The target is glutathione peroxidase from Ascidiacea.

Target sequence: MAREVLRVLVLLAPLFGVFSENKHNGFYDYNVKTFDGETVSLKKYIGKVSLVVNVASECGYTDEHYKELTALQNELVQKEQPFTVLAFPCNQFGEQEPHDNHYIQEFASSEYKASFPIFAKIDVRDRDAHPAYEFLRRSTGQEPQWNFWKYLLDGSGNVINEWGPSISVSQVKDEILKAIQKLKNTHAEL

Starting minibinder sequence: MKLSKKERRKVLEEMLKIIRPIIQELFEKEQEAKKNGDEEAAREYKRQYSEYQKIYISISRLLQ

All structures and binding changes described here are computed predictions, not laboratory measurements.

## Mutant 1: Q53K, K54R, Y56F

The binder's second helix is altered by Q53K, K54R and Y56F. Originally, Q53 rests against target G164, K54 grazes target Q142, and Y56 grazes target Y61 and S166. The predicted grip is loosened relative to the reference, meaning the best design so far, here the starting sequence. No reliable pose emerges, and no single change can be blamed. Changes are carried forward only when they improve on the reference.

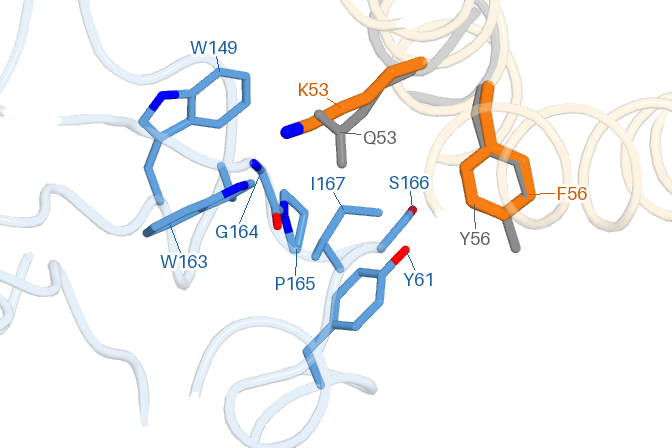
Q53K and Y56F overlaid on the earlier pose near target Y61, G164 and S166, with old side chains gray, new ones orange and target residues blue. Only one of the repeated predictions is pictured each time, with dashes for its possible hydrogen bonds; the discussion ignores those that don't recur across predictions.

## Mutant 2: Q24K

Q24K replaces a first-helix glutamine that hydrogen bonds to target Q171 and the backbone of target S166. Predicted affinity decreases, and the binder's placement becomes uncertain. An amide can both donate and accept hydrogen bonds, so lysine, which only donates, may be unable to serve both partners.

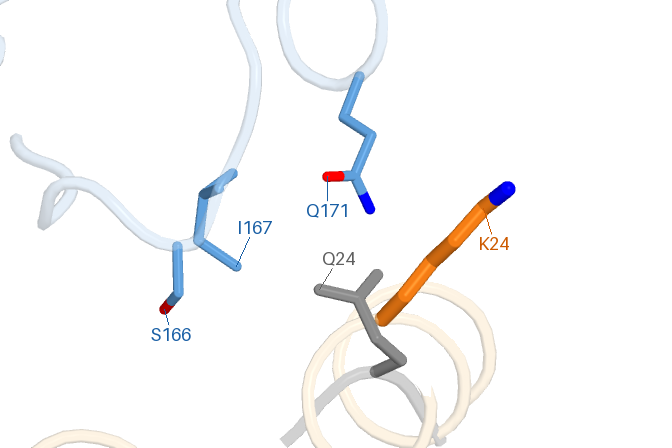
Q24K beside target S166, I167 and Q171.

## Mutant 3: F27I

Binder F27, in the first helix, lies against target I167, Q171 and V172. The computed binding outcome for F27I is a loss. There is no dependable pose, but the shorter, branched isoleucine plausibly lacks the reach this position needs.

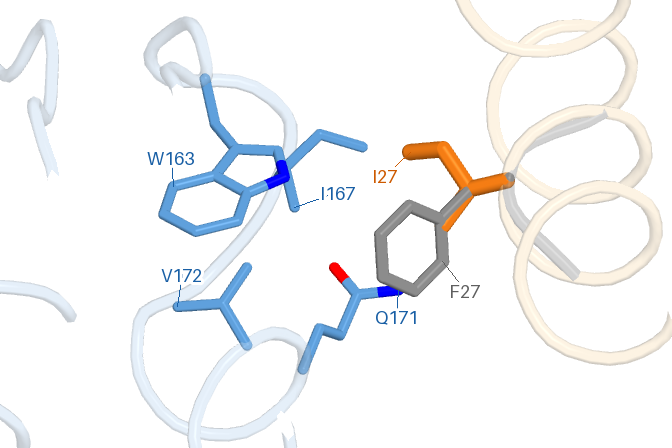
F27I overlaid on the earlier pose near target I167, Q171 and V172.

## Mutant 4: Q24M, Y49V, I57V

This mutant combines Q24M, Y49V and I57V. Binder Q24 bonds to target S166 and Q171; in the second helix, Y49 brushes target W163 and I57 nestles among target Q145, W146, W149 and P165. The mutant is predicted to bind more weakly than the reference. Its contacts are unresolved, though losing the amide or shrinking the nonpolar contact could each contribute.

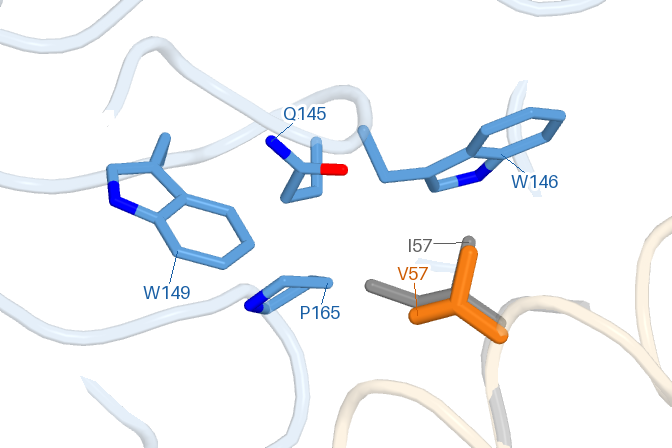
I57V overlaid on the earlier pose among target Q145, W146, W149 and P165.

## Mutant 5: Q53R

Q53R alone replaces the glutamine resting on target G164. This mutant is expected to bind the target worse. It cannot be placed with confidence; a long, positive side chain may fit poorly so near the target backbone.

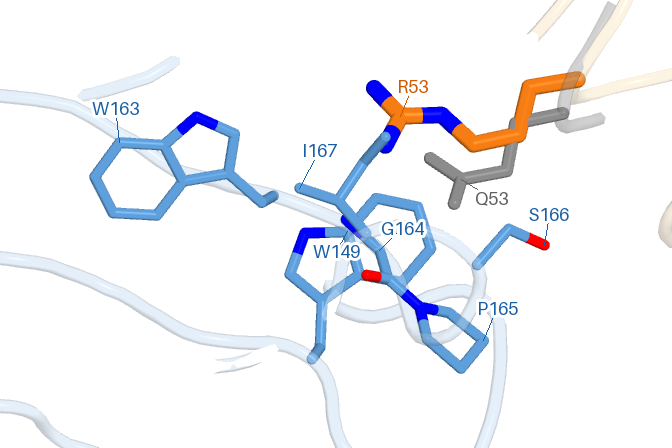
Q53R overlaid on the earlier pose near target W149, G164 and S166.

## Mutant 6: Y49L, Q53Y, Q64N

The binder is altered by Y49L, Q53Y and Q64N. Beforehand, Q53 meets target G164, while Y49 and the terminal Q64 only skim target W163 and Q96, respectively. The modelled grip is loosened, with no trustworthy pose. Tyrosine may be too bulky beside target G164, but its effect is not isolated.

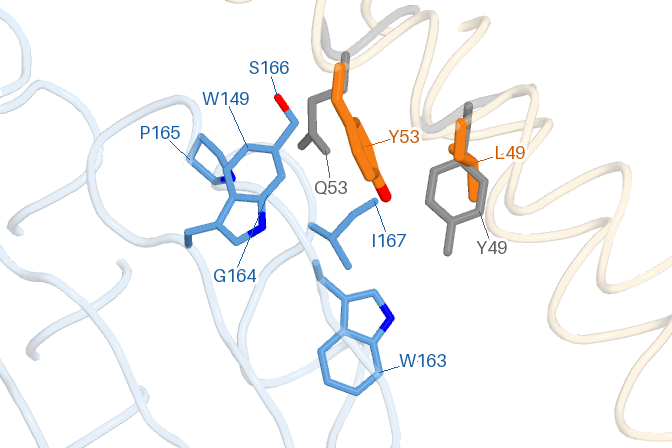
Q53Y and Y49L overlaid on the earlier pose near target W163, G164 and S166.

## Mutant 7: K54S

K54S shortens a side chain in marginal contact with target Q142. Predicted affinity is roughly maintained, so the reference stands. The serine hydrogen bonds to target Q145, but may gain little by doing so, since such bonds replace ones made with water.

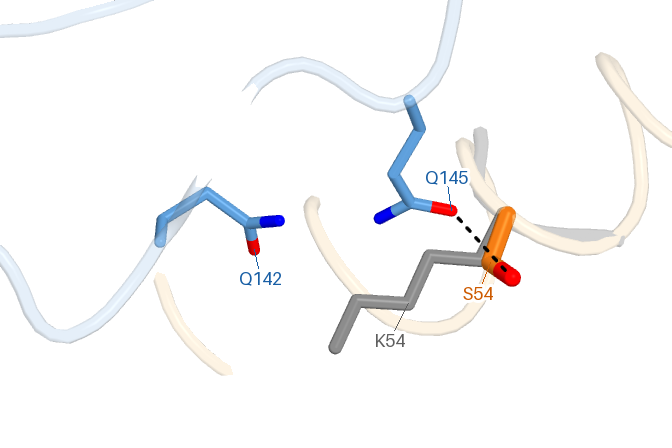
K54S beside target Q142 and Q145.

## Mutant 8: E30Q, I57L, R61V

Binder E30, in the first helix, grazes target N161, and I57 sits against target W146, W149 and their neighbours. Binder R61, in the second helix, contacts target W146 and bonds to the Q145 backbone, close to the like charge of target R125. The computed outcome for E30Q, I57L and R61V together is a loss, and the pose is uncertain. Any relief of repulsion is apparently outweighed, perhaps by the lost bond or altered packing.

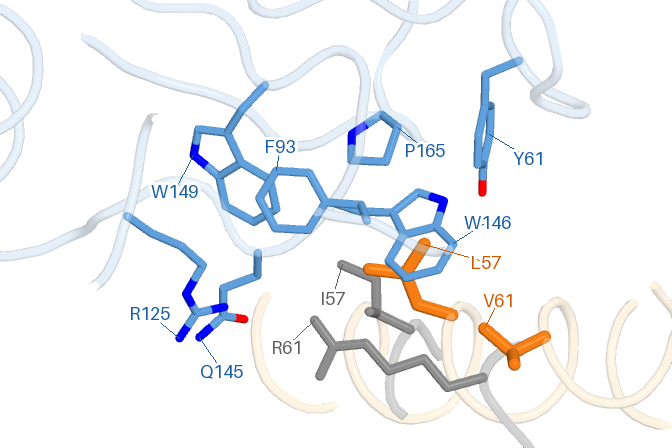
I57L and R61V near target R125, Q145, W146 and W149.

## Mutant 9: I57Q

I57Q replaces the isoleucine lodged among target Q145, W146, W149 and P165. This binder is predicted to bind more weakly than the reference. No firm pose is available, but a polar amide probably suits the tryptophan and proline rings less well than a hydrocarbon does.

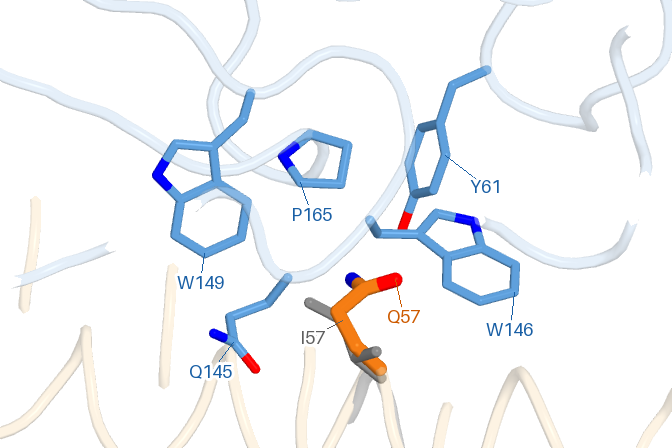
I57Q among target Q145, W146, W149 and P165.

## Mutant 10: F27K

F27K removes the ring lying against target I167, Q171 and V172. The mutant is expected to bind the target better and becomes the reference.

The pose shifts, and K27 reaches a target strand, where it hydrogen bonds to N161 and the E162 backbone, forms a salt bridge with E162 and lies along W163. Binder K46 gains a salt bridge to target E162 and a bond to the target T140 backbone, while binder R20 bonds to the target S166 backbone. Binder Q24 loses its bonds, and binder K34 its salt bridge to target E175. Pairing lysines with the strand's acid and backbone likely more than repays these losses.

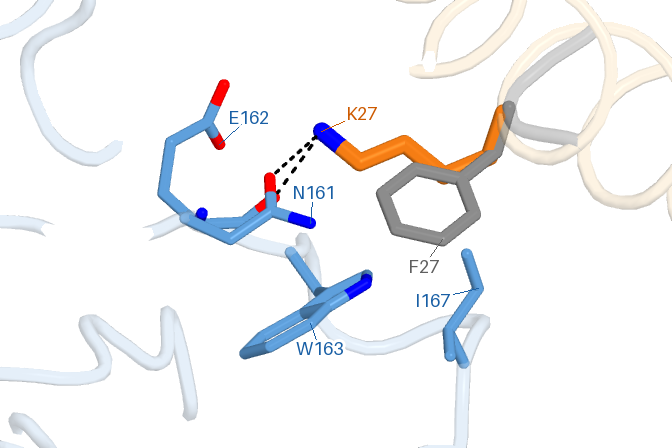
F27K near target N161, E162 and W163, with the old binder overlaid on the new pose.

## Mutant 11: K27R

The binder is altered by K27R, which keeps the charge facing target N161, E162 and W163. Its predicted grip is loosened, and no reliable pose remains. Charge alone seems insufficient: the broad guanidinium group may not fit where lysine's compact tip does.

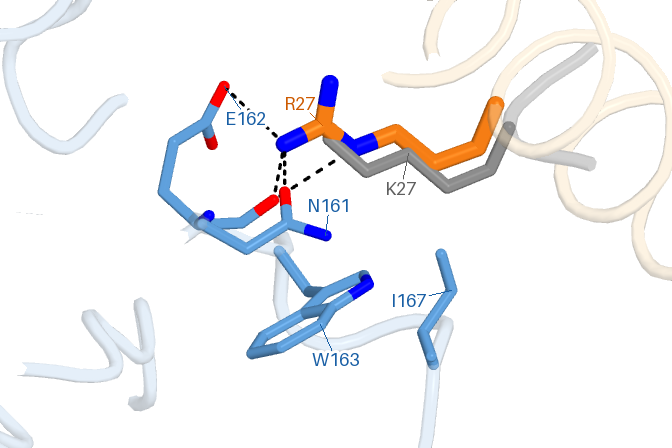
K27R beside target N161, E162 and W163.

## Mutant 12: K46Q, Y49N, Q64T

In the reference, second-helix K46 engages target T140 and E162, binder Y49 bonds to the target G164 backbone, and binder Q64 bonds to target Q96. Following K46Q, Y49N and Q64T, predicted affinity decreases sharply. The new contacts are unknown, but removing a charge while shortening several bonding side chains probably disrupts widely spaced attachments.

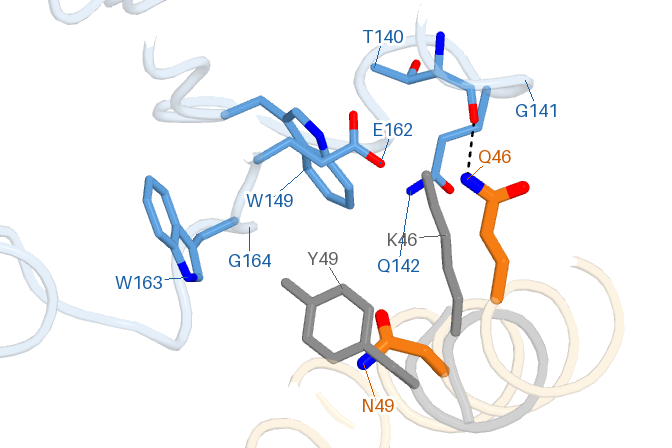
K46Q and Y49N near target T140, E162 and G164.

## Mutant 13: Q64L

Binder Q64 hydrogen bonds to target Q96 from the end of the chain. The computed binding outcome for Q64L is a loss. The mutant's placement is doubtful, but leucine's inability to form a side-chain hydrogen bond is a plausible cause.

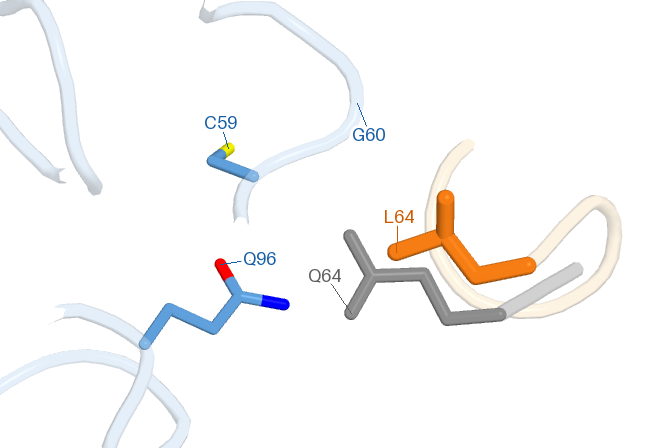
Q64L near target C59, G60 and Q96.

## Mutant 14: K27M

K27M replaces the lysine that bonds to target N161 and E162 and lies along W163. This binder is predicted to bind far more weakly than the reference, with no settled pose. Methionine has similar length but no charged tip, suggesting that the shifted arrangement depends on lysine's polar contacts.

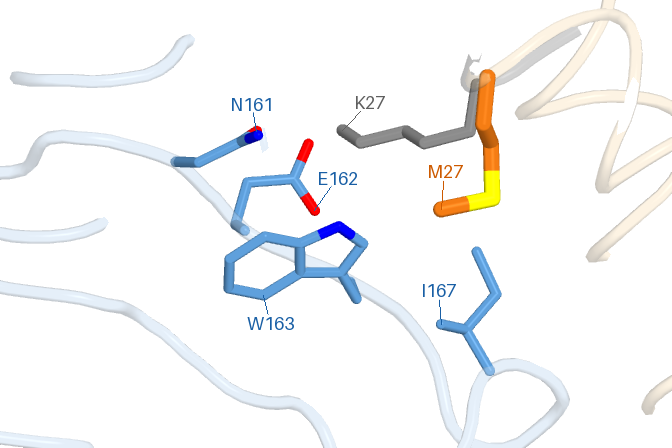
K27M overlaid on the earlier pose near target N161, E162 and W163.

## Mutant 15: Q53E

Binder Q53 now contacts target W149 and G164 and hydrogen bonds to target S166. The Q53E mutant is expected to bind the target far better and becomes the reference, retaining K27.

E53 keeps those contacts and adds a bond to the target S166 backbone. Binder K46 settles against target T140, while K27 loses its salt bridge. A carboxylate, about the size of the amide it replaces, can accept bonds from both the serine hydroxyl and the backbone NH, which likely explains the gain.

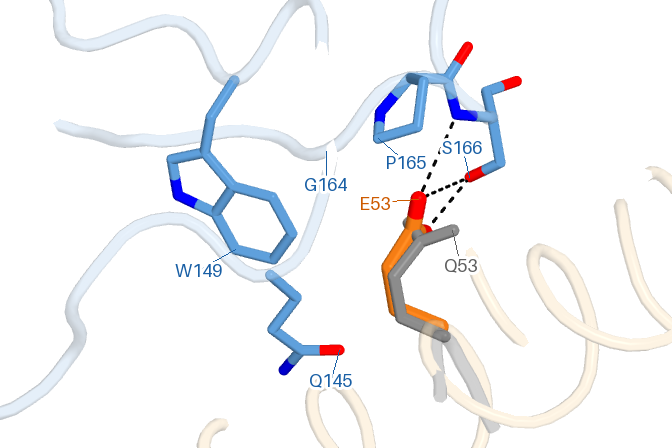
Q53E beside target W149, G164 and S166.

## Mutant 16: Q31N, K54A, I57Y

The binder is altered by Q31N, K54A and I57Y. First-helix Q31 bonds to target N161, K54 touches target Q145 and bonds to it through backbone, and I57 contacts target Q145, W146 and P165. The modelled grip is greatly loosened, leaving no credible pose. Tyrosine may overfill the isoleucine site, although either shortened side chain could also matter.

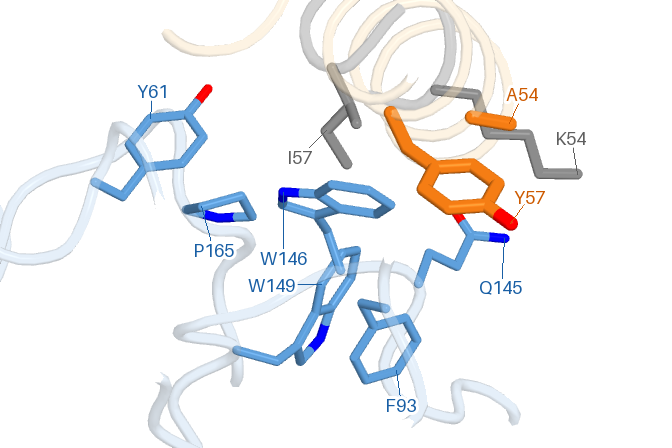
I57Y and K54A near target Q145, W146 and P165.

## Mutant 17: K27F, Y56E, S60V

Binder K27 engages target N161, E162 and W163. In the second helix, Y56 leans on target Y61 and S166, and S60 bonds to target Y61. Following K27F, Y56E and S60V, predicted affinity increases, and this mutant becomes the reference.

The pose shifts again. The restored F27 meets target I167 and Q171, E56 hydrogen bonds to target Y61 and S166, and V60 fits against target Y61 and W146. Binder Q24 regains its original bonds and I23 moves from target I167 to S166, while binder Q31 and K46 lose their bonds to target N161 and T140, respectively. The new contacts around target Y61 may make K27 dispensable, but no change can be credited individually.

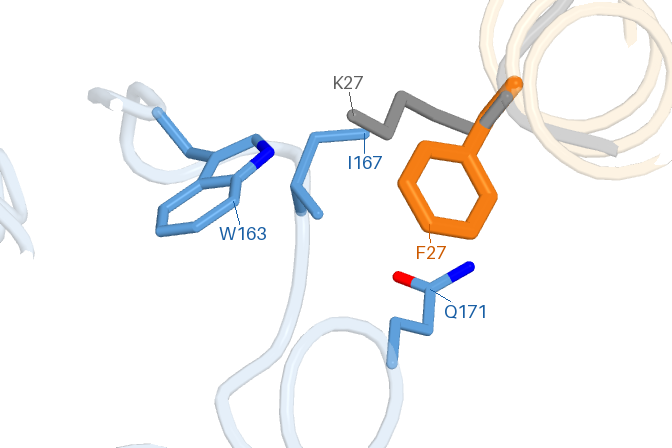
K27F near target W163, I167 and Q171, with the old binder overlaid on the new pose.

## Mutant 18: E53M

E53M removes the glutamate that rests on target G164 and bonds to the side chain and backbone of target S166. This binder is predicted to bind far more weakly than the reference. M53 touches target W149 and G164 but forms no hydrogen bonds. Elsewhere, binder R20, F27 and I57 gain contacts, while I23, Y49 and I57 lose others. Nonpolar packing apparently cannot replace the bonds to target S166.

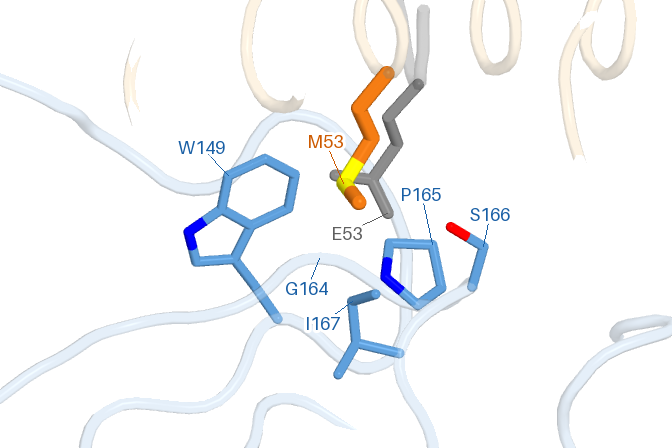
E53M beside target W149, G164 and S166.

## Final design and target preferences

The best design is mutant 17, predicted to bind far better than the start, with a confidently modelled interface. Its net changes are Q53E, Y56E and S60V.

Final sequence: MKLSKKERRKVLEEMLKIIRPIIQELFEKEQEAKKNGDEEAAREYKRQYSEYEKIEISIVRLLQ

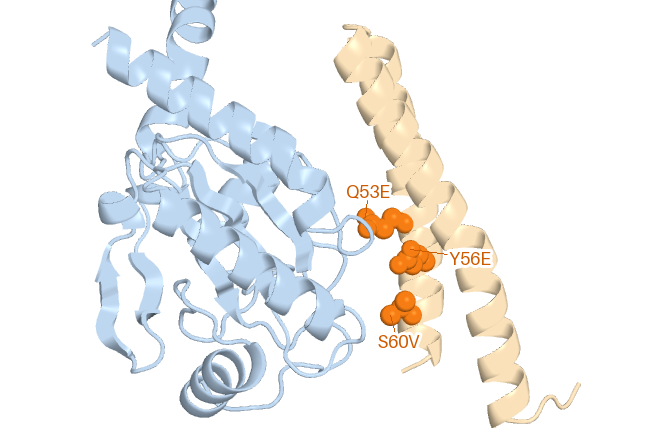
The final complex, with the target pale blue, the binder pale orange and side chains that differ from the start as orange spheres.

The predictions favor a binder that surrounds target S166 with hydrogen-bond partners. Glutamate at binder position 53 has the clearest support. It is joined by Q24, which also reaches target Q171, and E56, which also reaches target Y61. Nearby, compact nonpolar side chains suit the target's rings: I57 against W146 and P165, and V60 against Y61 and W146, with binder R61 also covering W146. E56 and V60 are supported only as part of a combination.

Binder F27 and Y49 cover target I167, while binder K46 bonds to the target strand at N161 and E162, and binder K34 pairs with target E175. Position 27 accepts phenylalanine or lysine, each in its own pose, but the seemingly conservative replacements isoleucine, arginine and methionine fare worse than the residue they replace. The predictions also argue against arginine or methionine at binder position 53, lysine at 24, glutamine at 57 and, in the K27 pose, leucine at 64.